Researcher: This site mixes aromatic rings with charged and polar side chains, spread over helices and loops, so a binder has to cover nonpolar surface without stranding groups that need hydrogen bonds. The target is a sporulation initiation factor Spo0A C-terminal domain-containing protein from Lachnospiraceae, and the binder is a nanobody.

Target sequence: MYDVRHVLRKAGLRSTYSGYNYLASAVALVLKDQEFYMKNVTSNLYRVVGEQYGVSNMCVEAAIRTMINSYWNQNSNKILSPLLGYPVFDKPTASEFISMLADYIQDHSSR

Starting nanobody: QVQLQESGGGLVQAGGSLRLSCAASGTTVSSNNNGWYRQAPGKEREFVATITSGGKTYYADSVKGRFTISRDNAKNTVYLQMNSLKPEDTAVYYCAVFELTGGGDTYWGQGTQVTVSS

Predicted starting complex, target first:
Amino acid sequence: MYDVRHVLRKAGLRSTYSGYNYLASAVALVLKDQEFYMKNVTSNLYRVVGEQYGVSNMCVEAAIRTMINSYWNQNSNKILSPLLGYPVFDKPTASEFISMLADYIQDHSSR
Amino acid sequence: QVQLQESGGGLVQAGGSLRLSCAASGTTVSSNNNGWYRQAPGKEREFVATITSGGKTYYADSVKGRFTISRDNAKNTVYLQMNSLKPEDTAVYYCAVFELTGGGDTYWGQGTQVTVSS
Repeated sequence: MYDVRHVLRKAGLRSTYSGYNYLASAVALVLKDQEFYMKNVTSNLYRVVGEQYGVSNMCVEAAIRTMINSYWNQNSNKILSPLLGYPVFDKPTASEFISMLADYIQDHSSR
Repeated sequence: QVQLQESGGGLVQAGGSLRLSCAASGTTVSSNNNGWYRQAPGKEREFVATITSGGKTYYADSVKGRFTISRDNAKNTVYLQMNSLKPEDTAVYYCAVFELTGGGDTYWGQGTQVTVSS
């Protein structure tokens, strides 16, 4: 059994970031159906997350991106690379970050 | 298997109050995000309120200051306190659970009717 919130805390994300709850919802949806949501993140993933909070898909993406910017400015890859077990050289996009966390959870659920 | 049962709907005069309840089984409301939505005849379902697992709340602009979402973890129940009701609040109200554990599924209740007369 996995808990998305636990993994976000291990990655060093703060629940005070405005995009934290959106990210948690997005990762949970990707774990349910990665092919559908990652095929078109704007119209599939961010739209569905936005419906859960009464906000637009653009608002969801912007809040997640802003949170990643703050996270990367504070930590760079110092927490993320050790967590994932491979080097992350550049700040990930919102979709890349979501995919990285979902892959991590899947790898640790299967083992 | 997850089941959500809404209750507390009914007929109320404008300016009145109602408290909706959503009793959950087969899932834990405190570990997930929970929401209330409504659908008036001939309209699309609209967002009313969400409470996250961490307790943060979100409201549609049309209900801010009048409605309050809350939950009782011991009873595994989510509430919507609706004050200062208006005829425009007339709709079927649905509760939802958005999973953060175990699979990312979304569950919906069958709905409860709220009718606000002028």

How do they meet?

Modeller: All structures and binding effects here are computed rather than measured. Numbering runs sequentially along each chain, not by an antibody scheme.

In the binder's CDR1 loop, Asn33 hydrogen-bonds to target Ser25 and Tyr53. Framework residues Tyr37 and Phe47, with Thr50 of CDR2, meet the target stretch from Glu51 to Gly54. Also in CDR2, Thr52 and Tyr58 contact target Asn21, and Ser53 reaches target Arg5. In CDR3, Phe98 rests on target Gln52, Leu100 and Thr101 lie along the target's N-terminal segment, and Asp105 pairs with target Lys32. Each change is made on the best design so far, the template, and compared with it.

Researcher: What does N33V do in CDR1?

Modeller: It gives a predicted gain and becomes the template. Asn33's hydrogen bonds to target Ser25 and Tyr53 give way to valine packing against that tyrosine. A buried amide must repay the cost of shedding water, so a small hydrophobic group may be the better bargain here.

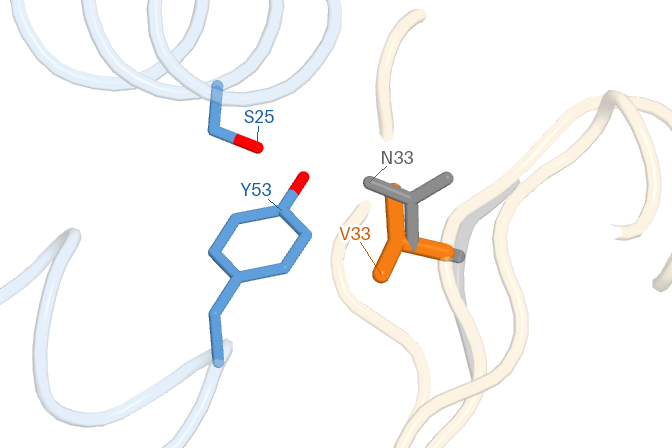
N33V beside target Ser25 and Tyr53, with the old side chain gray, the new one orange and target residues blue. Here and below, any dashes link polar atoms that lie close in one sampled model; a bond that most other predictions lack is treated as absent in the text.

Researcher: And F98R, in CDR3?

Modeller: Computed binding goes down sharply, so Phe98 stays. Its ring lies against target Gln52, whereas the arginine design cannot be placed reliably and its contacts are unknown. A flexible, charged chain is probably a poor substitute for that flat nonpolar face.

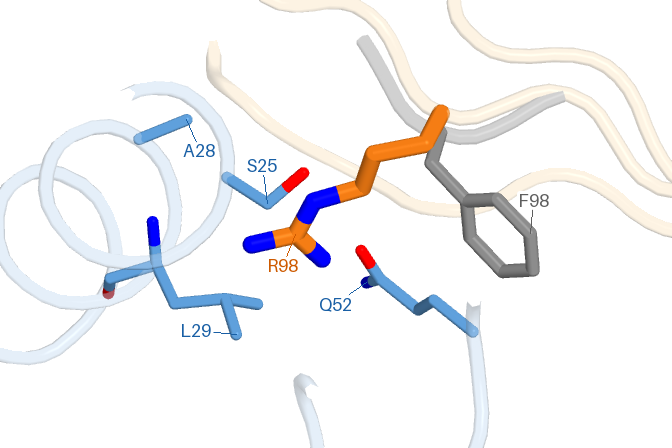
F98R laid onto the template's pose, with target Ser25, Ala28, Leu29 and Gln52.

Researcher: How does T101S fare in the same loop?

Modeller: Predicted binding is about the same, and the template keeps threonine. Both side chains sit against target Asp3, which suggests that threonine's extra methyl group contributes little.

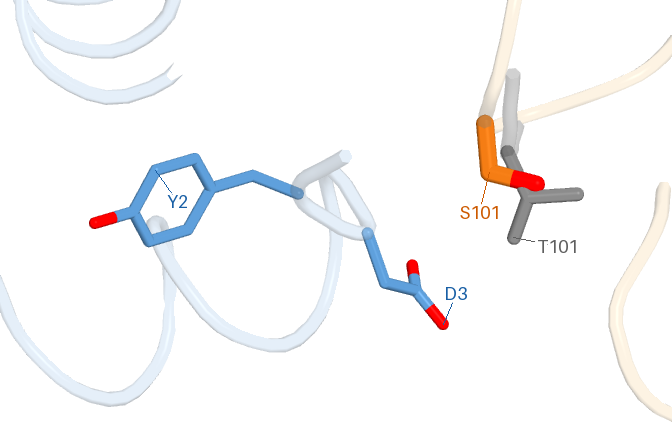
T101S with target Tyr2 and Asp3.

Researcher: What about V33F?

Modeller: That design is predicted to bind far worse. Valine fits against target Tyr53, but with phenylalanine no dependable arrangement of the complex emerges. Both are hydrophobic, so the likely difference is size: there seems to be room for a short branched group but not for a ring. Val33 stays.

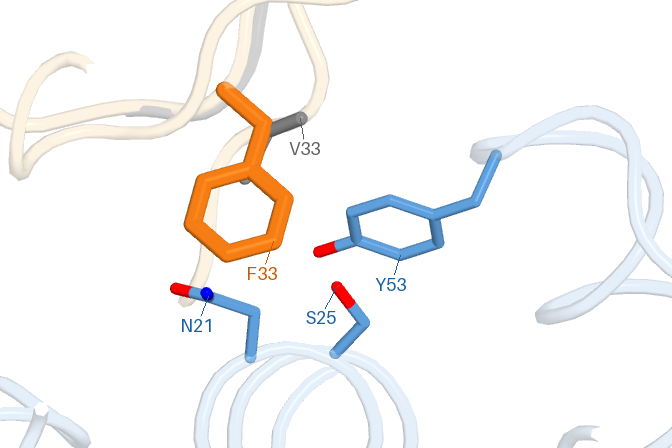
V33F laid onto the template's pose, with target Asn21, Ser25 and Tyr53.

Researcher: What happens with T101W?

Modeller: It brings a large predicted loss and is dropped. Tryptophan contacts target Asp3 just as threonine does, so the contacts alone do not explain the result. Since serine is tolerated, one reading is that a small hydroxyl-bearing residue suits the neighbourhood of this carboxylate better than a bulky indole.

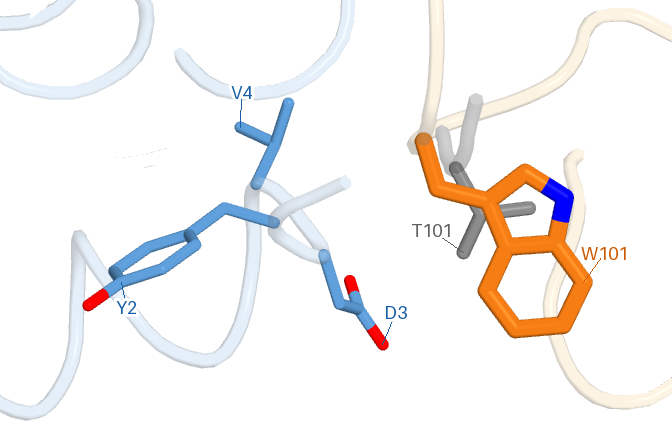
T101W with target Tyr2, Asp3 and Val4.

Researcher: And G102N, one residue along?

Modeller: Computed binding holds level, so glycine stays. Gly102 only grazes target Met1 and Tyr2, while asparagine packs against Met1 and makes a backbone-to-backbone hydrogen bond with Tyr2. Chain ends are often mobile, which may be why these added contacts bring no clear benefit.

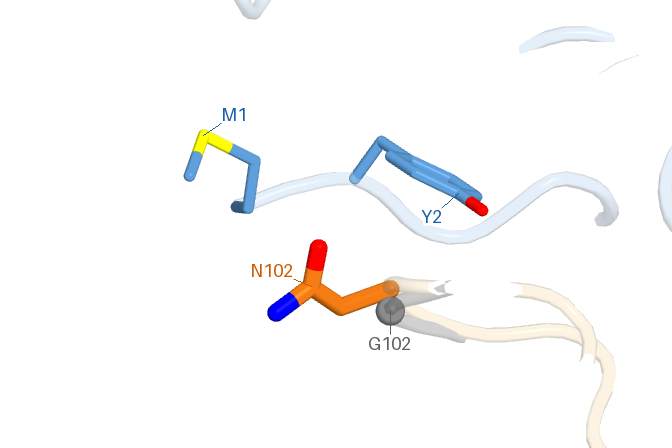
G102N with target Met1 and Tyr2.

Researcher: What does S31H do in CDR1?

Modeller: It makes no real difference to predicted binding and is not kept. Serine hardly reaches target Arg5, and the larger histidine settles against it. That extra contact may be too peripheral to matter.

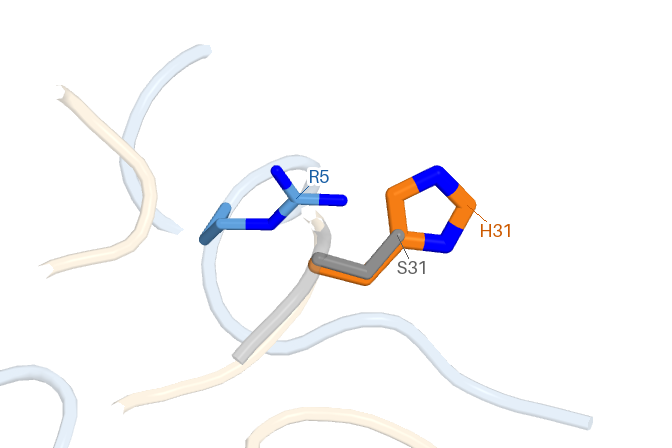
S31H with target Arg5.

Researcher: How about G102P?

Modeller: This change is expected to hurt badly and is set aside. Glycine has only a glancing contact with target Met1 and Tyr2, yet the proline design has no trustworthy placement on the target. Because asparagine is tolerated, the trouble probably lies in the backbone, where proline restricts rotation and removes the amide hydrogen.

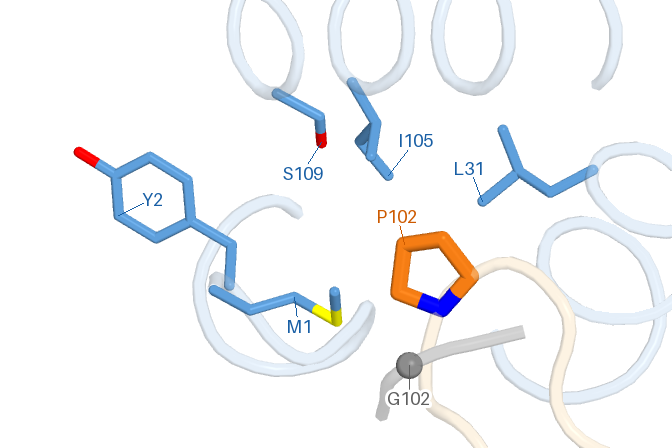
G102P with target Met1, Tyr2, Leu31, Ile105 and Ser109.

Researcher: What comes of T52S, in CDR2?

Modeller: Computed binding goes up, and the template now carries Val33 and Ser52. Serine lies against target Asn21 as threonine does. The difference appears nearby, where binder Tyr58 recovers its hydrogen bond to Asn21, present in the starting design but missing after N33V. Removing a methyl group plausibly lets those two side chains line up.

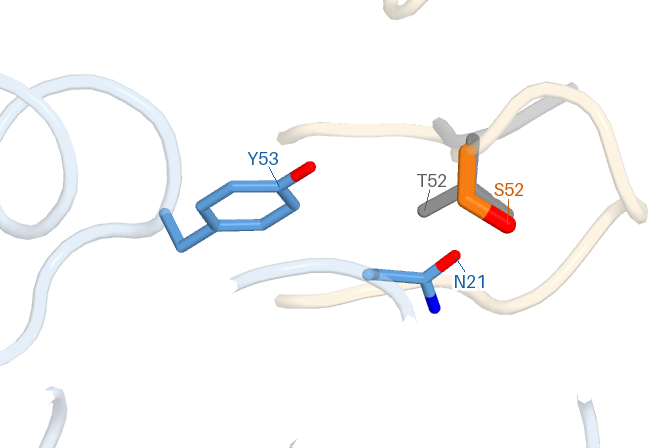
T52S with target Asn21 and Tyr53.

Researcher: And F98W on that template?

Modeller: The predicted loss is large, and Phe98 remains. Tryptophan still rests on target Gln52, so no missing contact accounts for it. With arginine also faring poorly, the position seems to depend on phenylalanine's particular size and shape, and being aromatic is not enough.

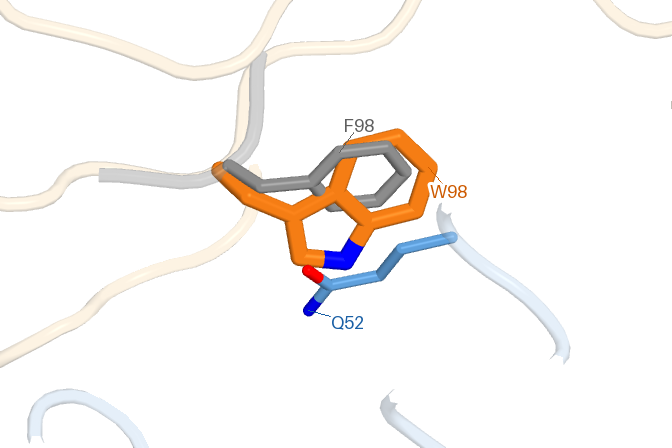
F98W with target Gln52.

Researcher: What does G104R do in CDR3?

Modeller: It is predicted to bind much worse, so glycine is retained. Gly104 brushes target Tyr2, Ala28 and Lys32, and the arginine design yields no credible pose. Crowding, repulsion from Lys32 or the loss of a backbone turn that favors glycine could each contribute, and this one change cannot separate them.

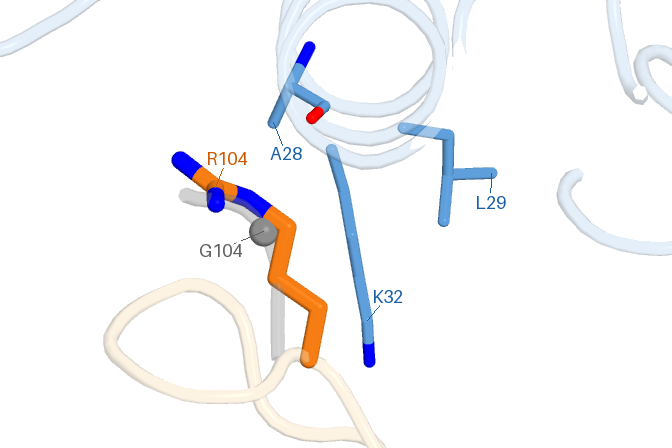
G104R with target Ala28, Leu29 and Lys32.

Researcher: How does S31A compare?

Modeller: The prediction is essentially unchanged, and Ser31 stays. Alanine, like serine, only skims target Arg5. Elsewhere, binder Asp105 gains packing against target Lys32, while binder Ser52 loses its packing against target Asn21. Taken with the histidine result, this suggests that little depends on the side chain at position 31.

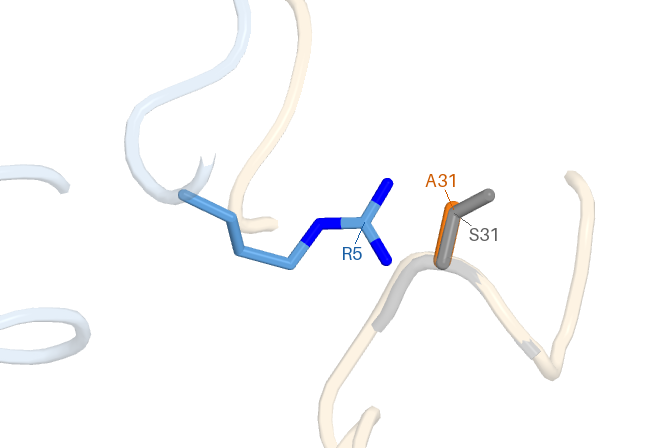
S31A with target Arg5.

Researcher: What about Y58R, in CDR2?

Modeller: Computed binding drops steeply, and the change is discarded. In the template, Tyr58 hydrogen-bonds to target Asn21 and nestles against target Tyr22 and Tyr53. With arginine, the binder's position becomes uncertain. Arginine can donate hydrogen bonds, but it probably cannot reproduce a rigid, neutral ring that packs against aromatics while holding a hydroxyl in place.

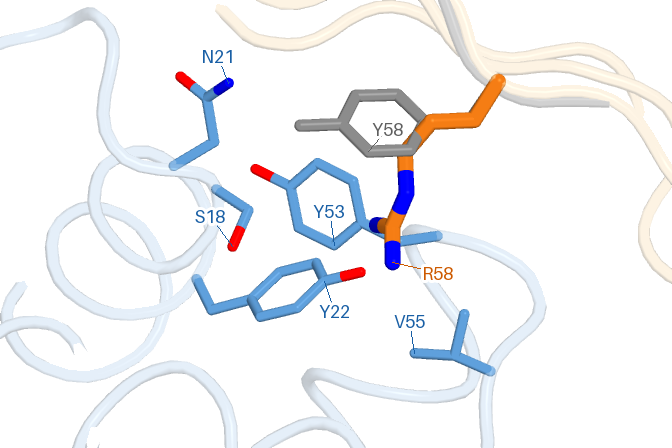
Y58R laid onto the template's pose, with target Ser18, Asn21, Tyr22, Tyr53 and Val55.

Researcher: And G102F?

Modeller: It is predicted to bind about as well as the template, which keeps glycine. In this template Gly102 already has a main-chain hydrogen bond to the backbone of target Tyr2. Phenylalanine preserves it and adds packing against target Leu31, Gln106 and Ser109, while binder Thr101 trades target Asp3 for Met1. There appears to be room for a ring, though the rearrangement may offset whatever it adds.

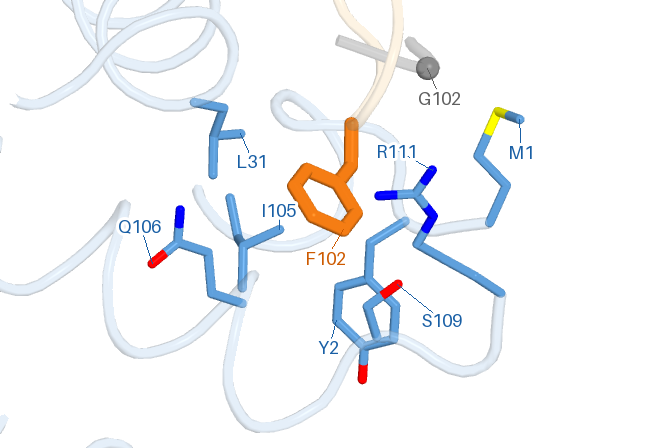
G102F with target Met1, Tyr2, Leu31, Gln106 and Ser109.

Researcher: What is the effect of Y58W?

Modeller: A large predicted loss, so Tyr58 stays. The tryptophan design gives no reliable complex to set beside tyrosine's hydrogen bond to target Asn21 and its packing with target Tyr22 and Tyr53. Indole is wider, and its donor points in a different direction. As with arginine, the likely problem is that it cannot fill both roles in the same geometry.

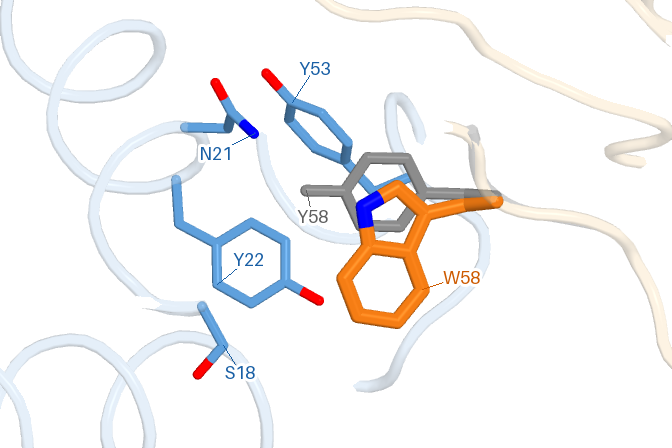
Y58W laid onto the template's pose, with target Ser18, Asn21, Tyr22 and Tyr53.

Researcher: How does G102P fare with Ser52 in the binder?

Modeller: Computed binding again goes far down, and glycine is kept. The template's backbone hydrogen bond links Gly102 to target Tyr2, whereas the proline design's pose is unresolved. Asparagine and phenylalanine both make that bond, which supports the idea that this position accepts varied side chains as long as its backbone is unconstrained.

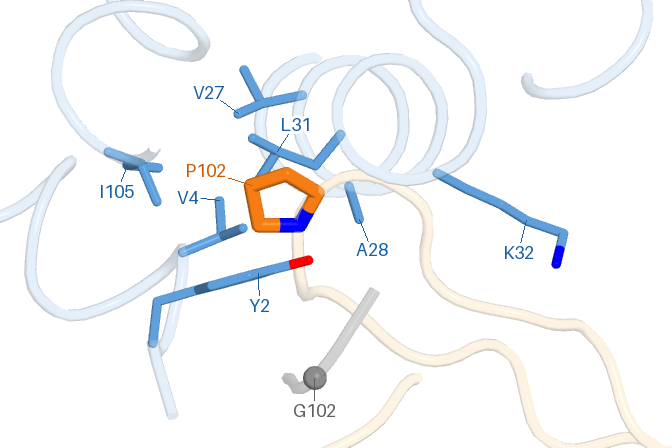
G102P laid onto the template's pose, with target Tyr2, Val4, Ala28, Leu31 and Lys32 among the residues drawn.

Researcher: What about T106L, further along CDR3?

Modeller: It is expected to hurt greatly and is not adopted. Binder Thr106 has no persistent contact with the target, and the leucine design cannot be positioned with confidence, so contacts offer no explanation. Threonine might help hold CDR3 in shape, but that is conjecture.

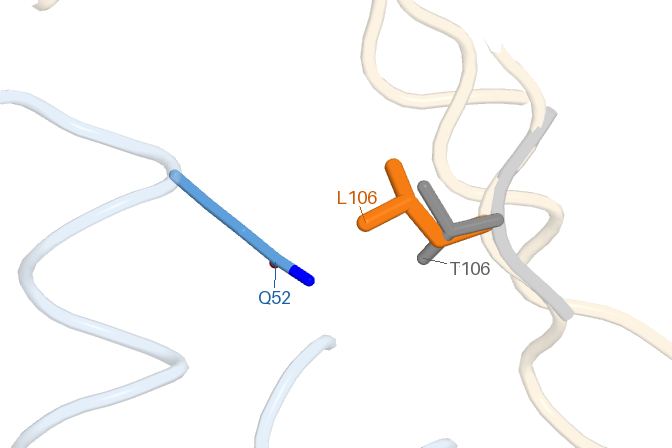
T106L laid onto the template's pose, with target Gln52.

Researcher: And T101R?

Modeller: That design is predicted to bind far worse, leaving Thr101 in place. Threonine sits against target Asp3. Although arginine could in principle pair with that carboxylate, it finds no lasting partner on the target, and the binder shifts its pose. Alongside serine and tryptophan, this suggests that small size matters more here than complementary charge.

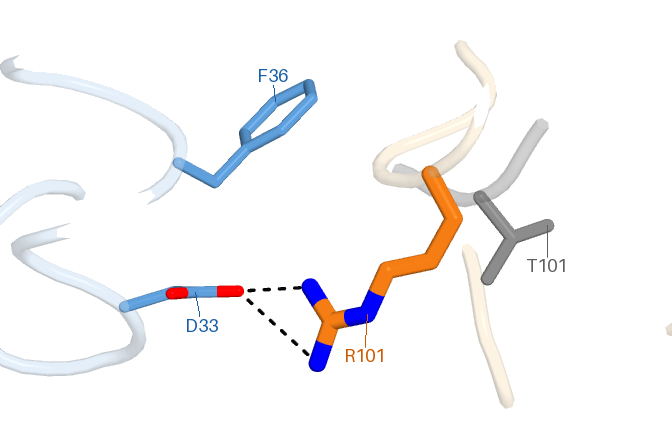
T101R with the old binder laid onto the new pose, showing target Asp33 and Phe36.

Researcher: What does K56T do in CDR2?

Modeller: Computed binding stays roughly where it is, and the template keeps lysine. Lys56 makes only faint contact with target Ser18 and Asn21, and threonine retains just the touch on Asn21. Neither lysine's length nor its charge seems to count for much at this edge.

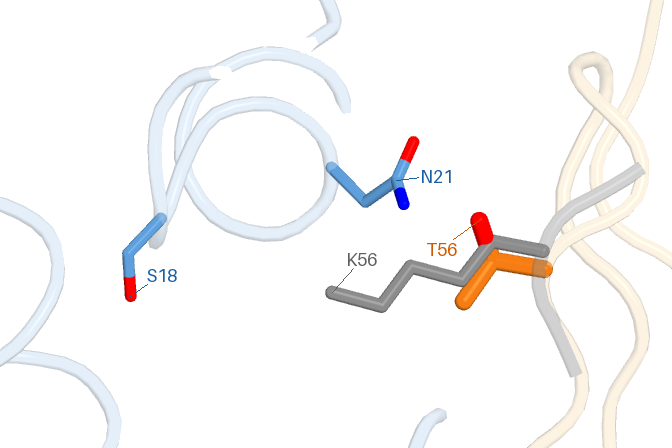
K56T with target Ser18 and Asn21.

Researcher: Which design comes out best overall?

Modeller: The one carrying N33V and T52S. It is predicted to bind far better than the starting nanobody, and its interface is modelled with confidence.

Final sequence: QVQLQESGGGLVQAGGSLRLSCAASGTTVSSNVNGWYRQAPGKEREFVATISSGGKTYYADSVKGRFTISRDNAKNTVYLQMNSLKPEDTAVYYCAVFELTGGGDTYWGQGTQVTVSS

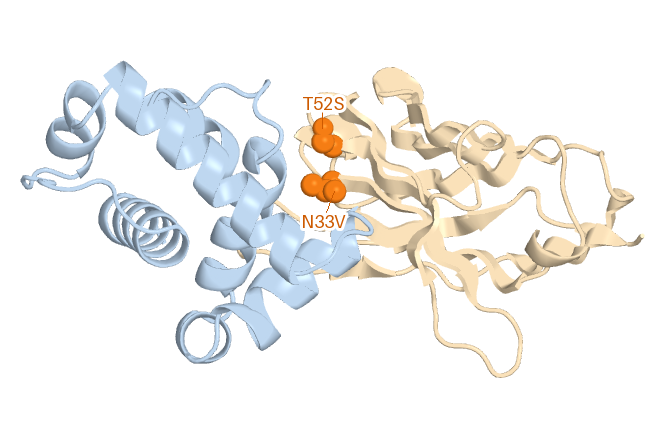
The whole final complex, with the target pale blue, the binder pale orange and the changed side chains, Val33 and Ser52, as orange spheres.

Researcher: So what does this target want from a binder?

Modeller: The predictions favor a close fit around target Gln52, Tyr53 and Asn21. On the binder, that means a small hydrophobic valine at 33, a compact serine at 52, phenylalanine at 98, and tyrosine at 58 to combine aromatic packing with a hydrogen bond.

Several other binder residues support the modelled interface, though no change tests them. Tyr37 and Thr50 hydrogen-bond to the target backbone around Gln52, and Phe47 covers target Gln52 through Gly54. Leu100 pairs its backbone with that of target Val4 and packs against target Arg5 and Ala24, while Asp105 forms a salt bridge with target Lys32.

Along CDR3, the predictions also favor threonine or serine at 101, a residue at 102 whose backbone can reach target Tyr2, and keeping Gly104 and Thr106. Binder positions 31, 56 and 102 tolerate some variety, but extra contacts at 31 and 102 bring no predicted gain. The changes to avoid are phenylalanine at 33, arginine or tryptophan at 58, 98 or 101, proline at 102, arginine at 104 and leucine at 106. At this site the predicted gains come from small side chains that appear to fit, and none comes from adding a large one.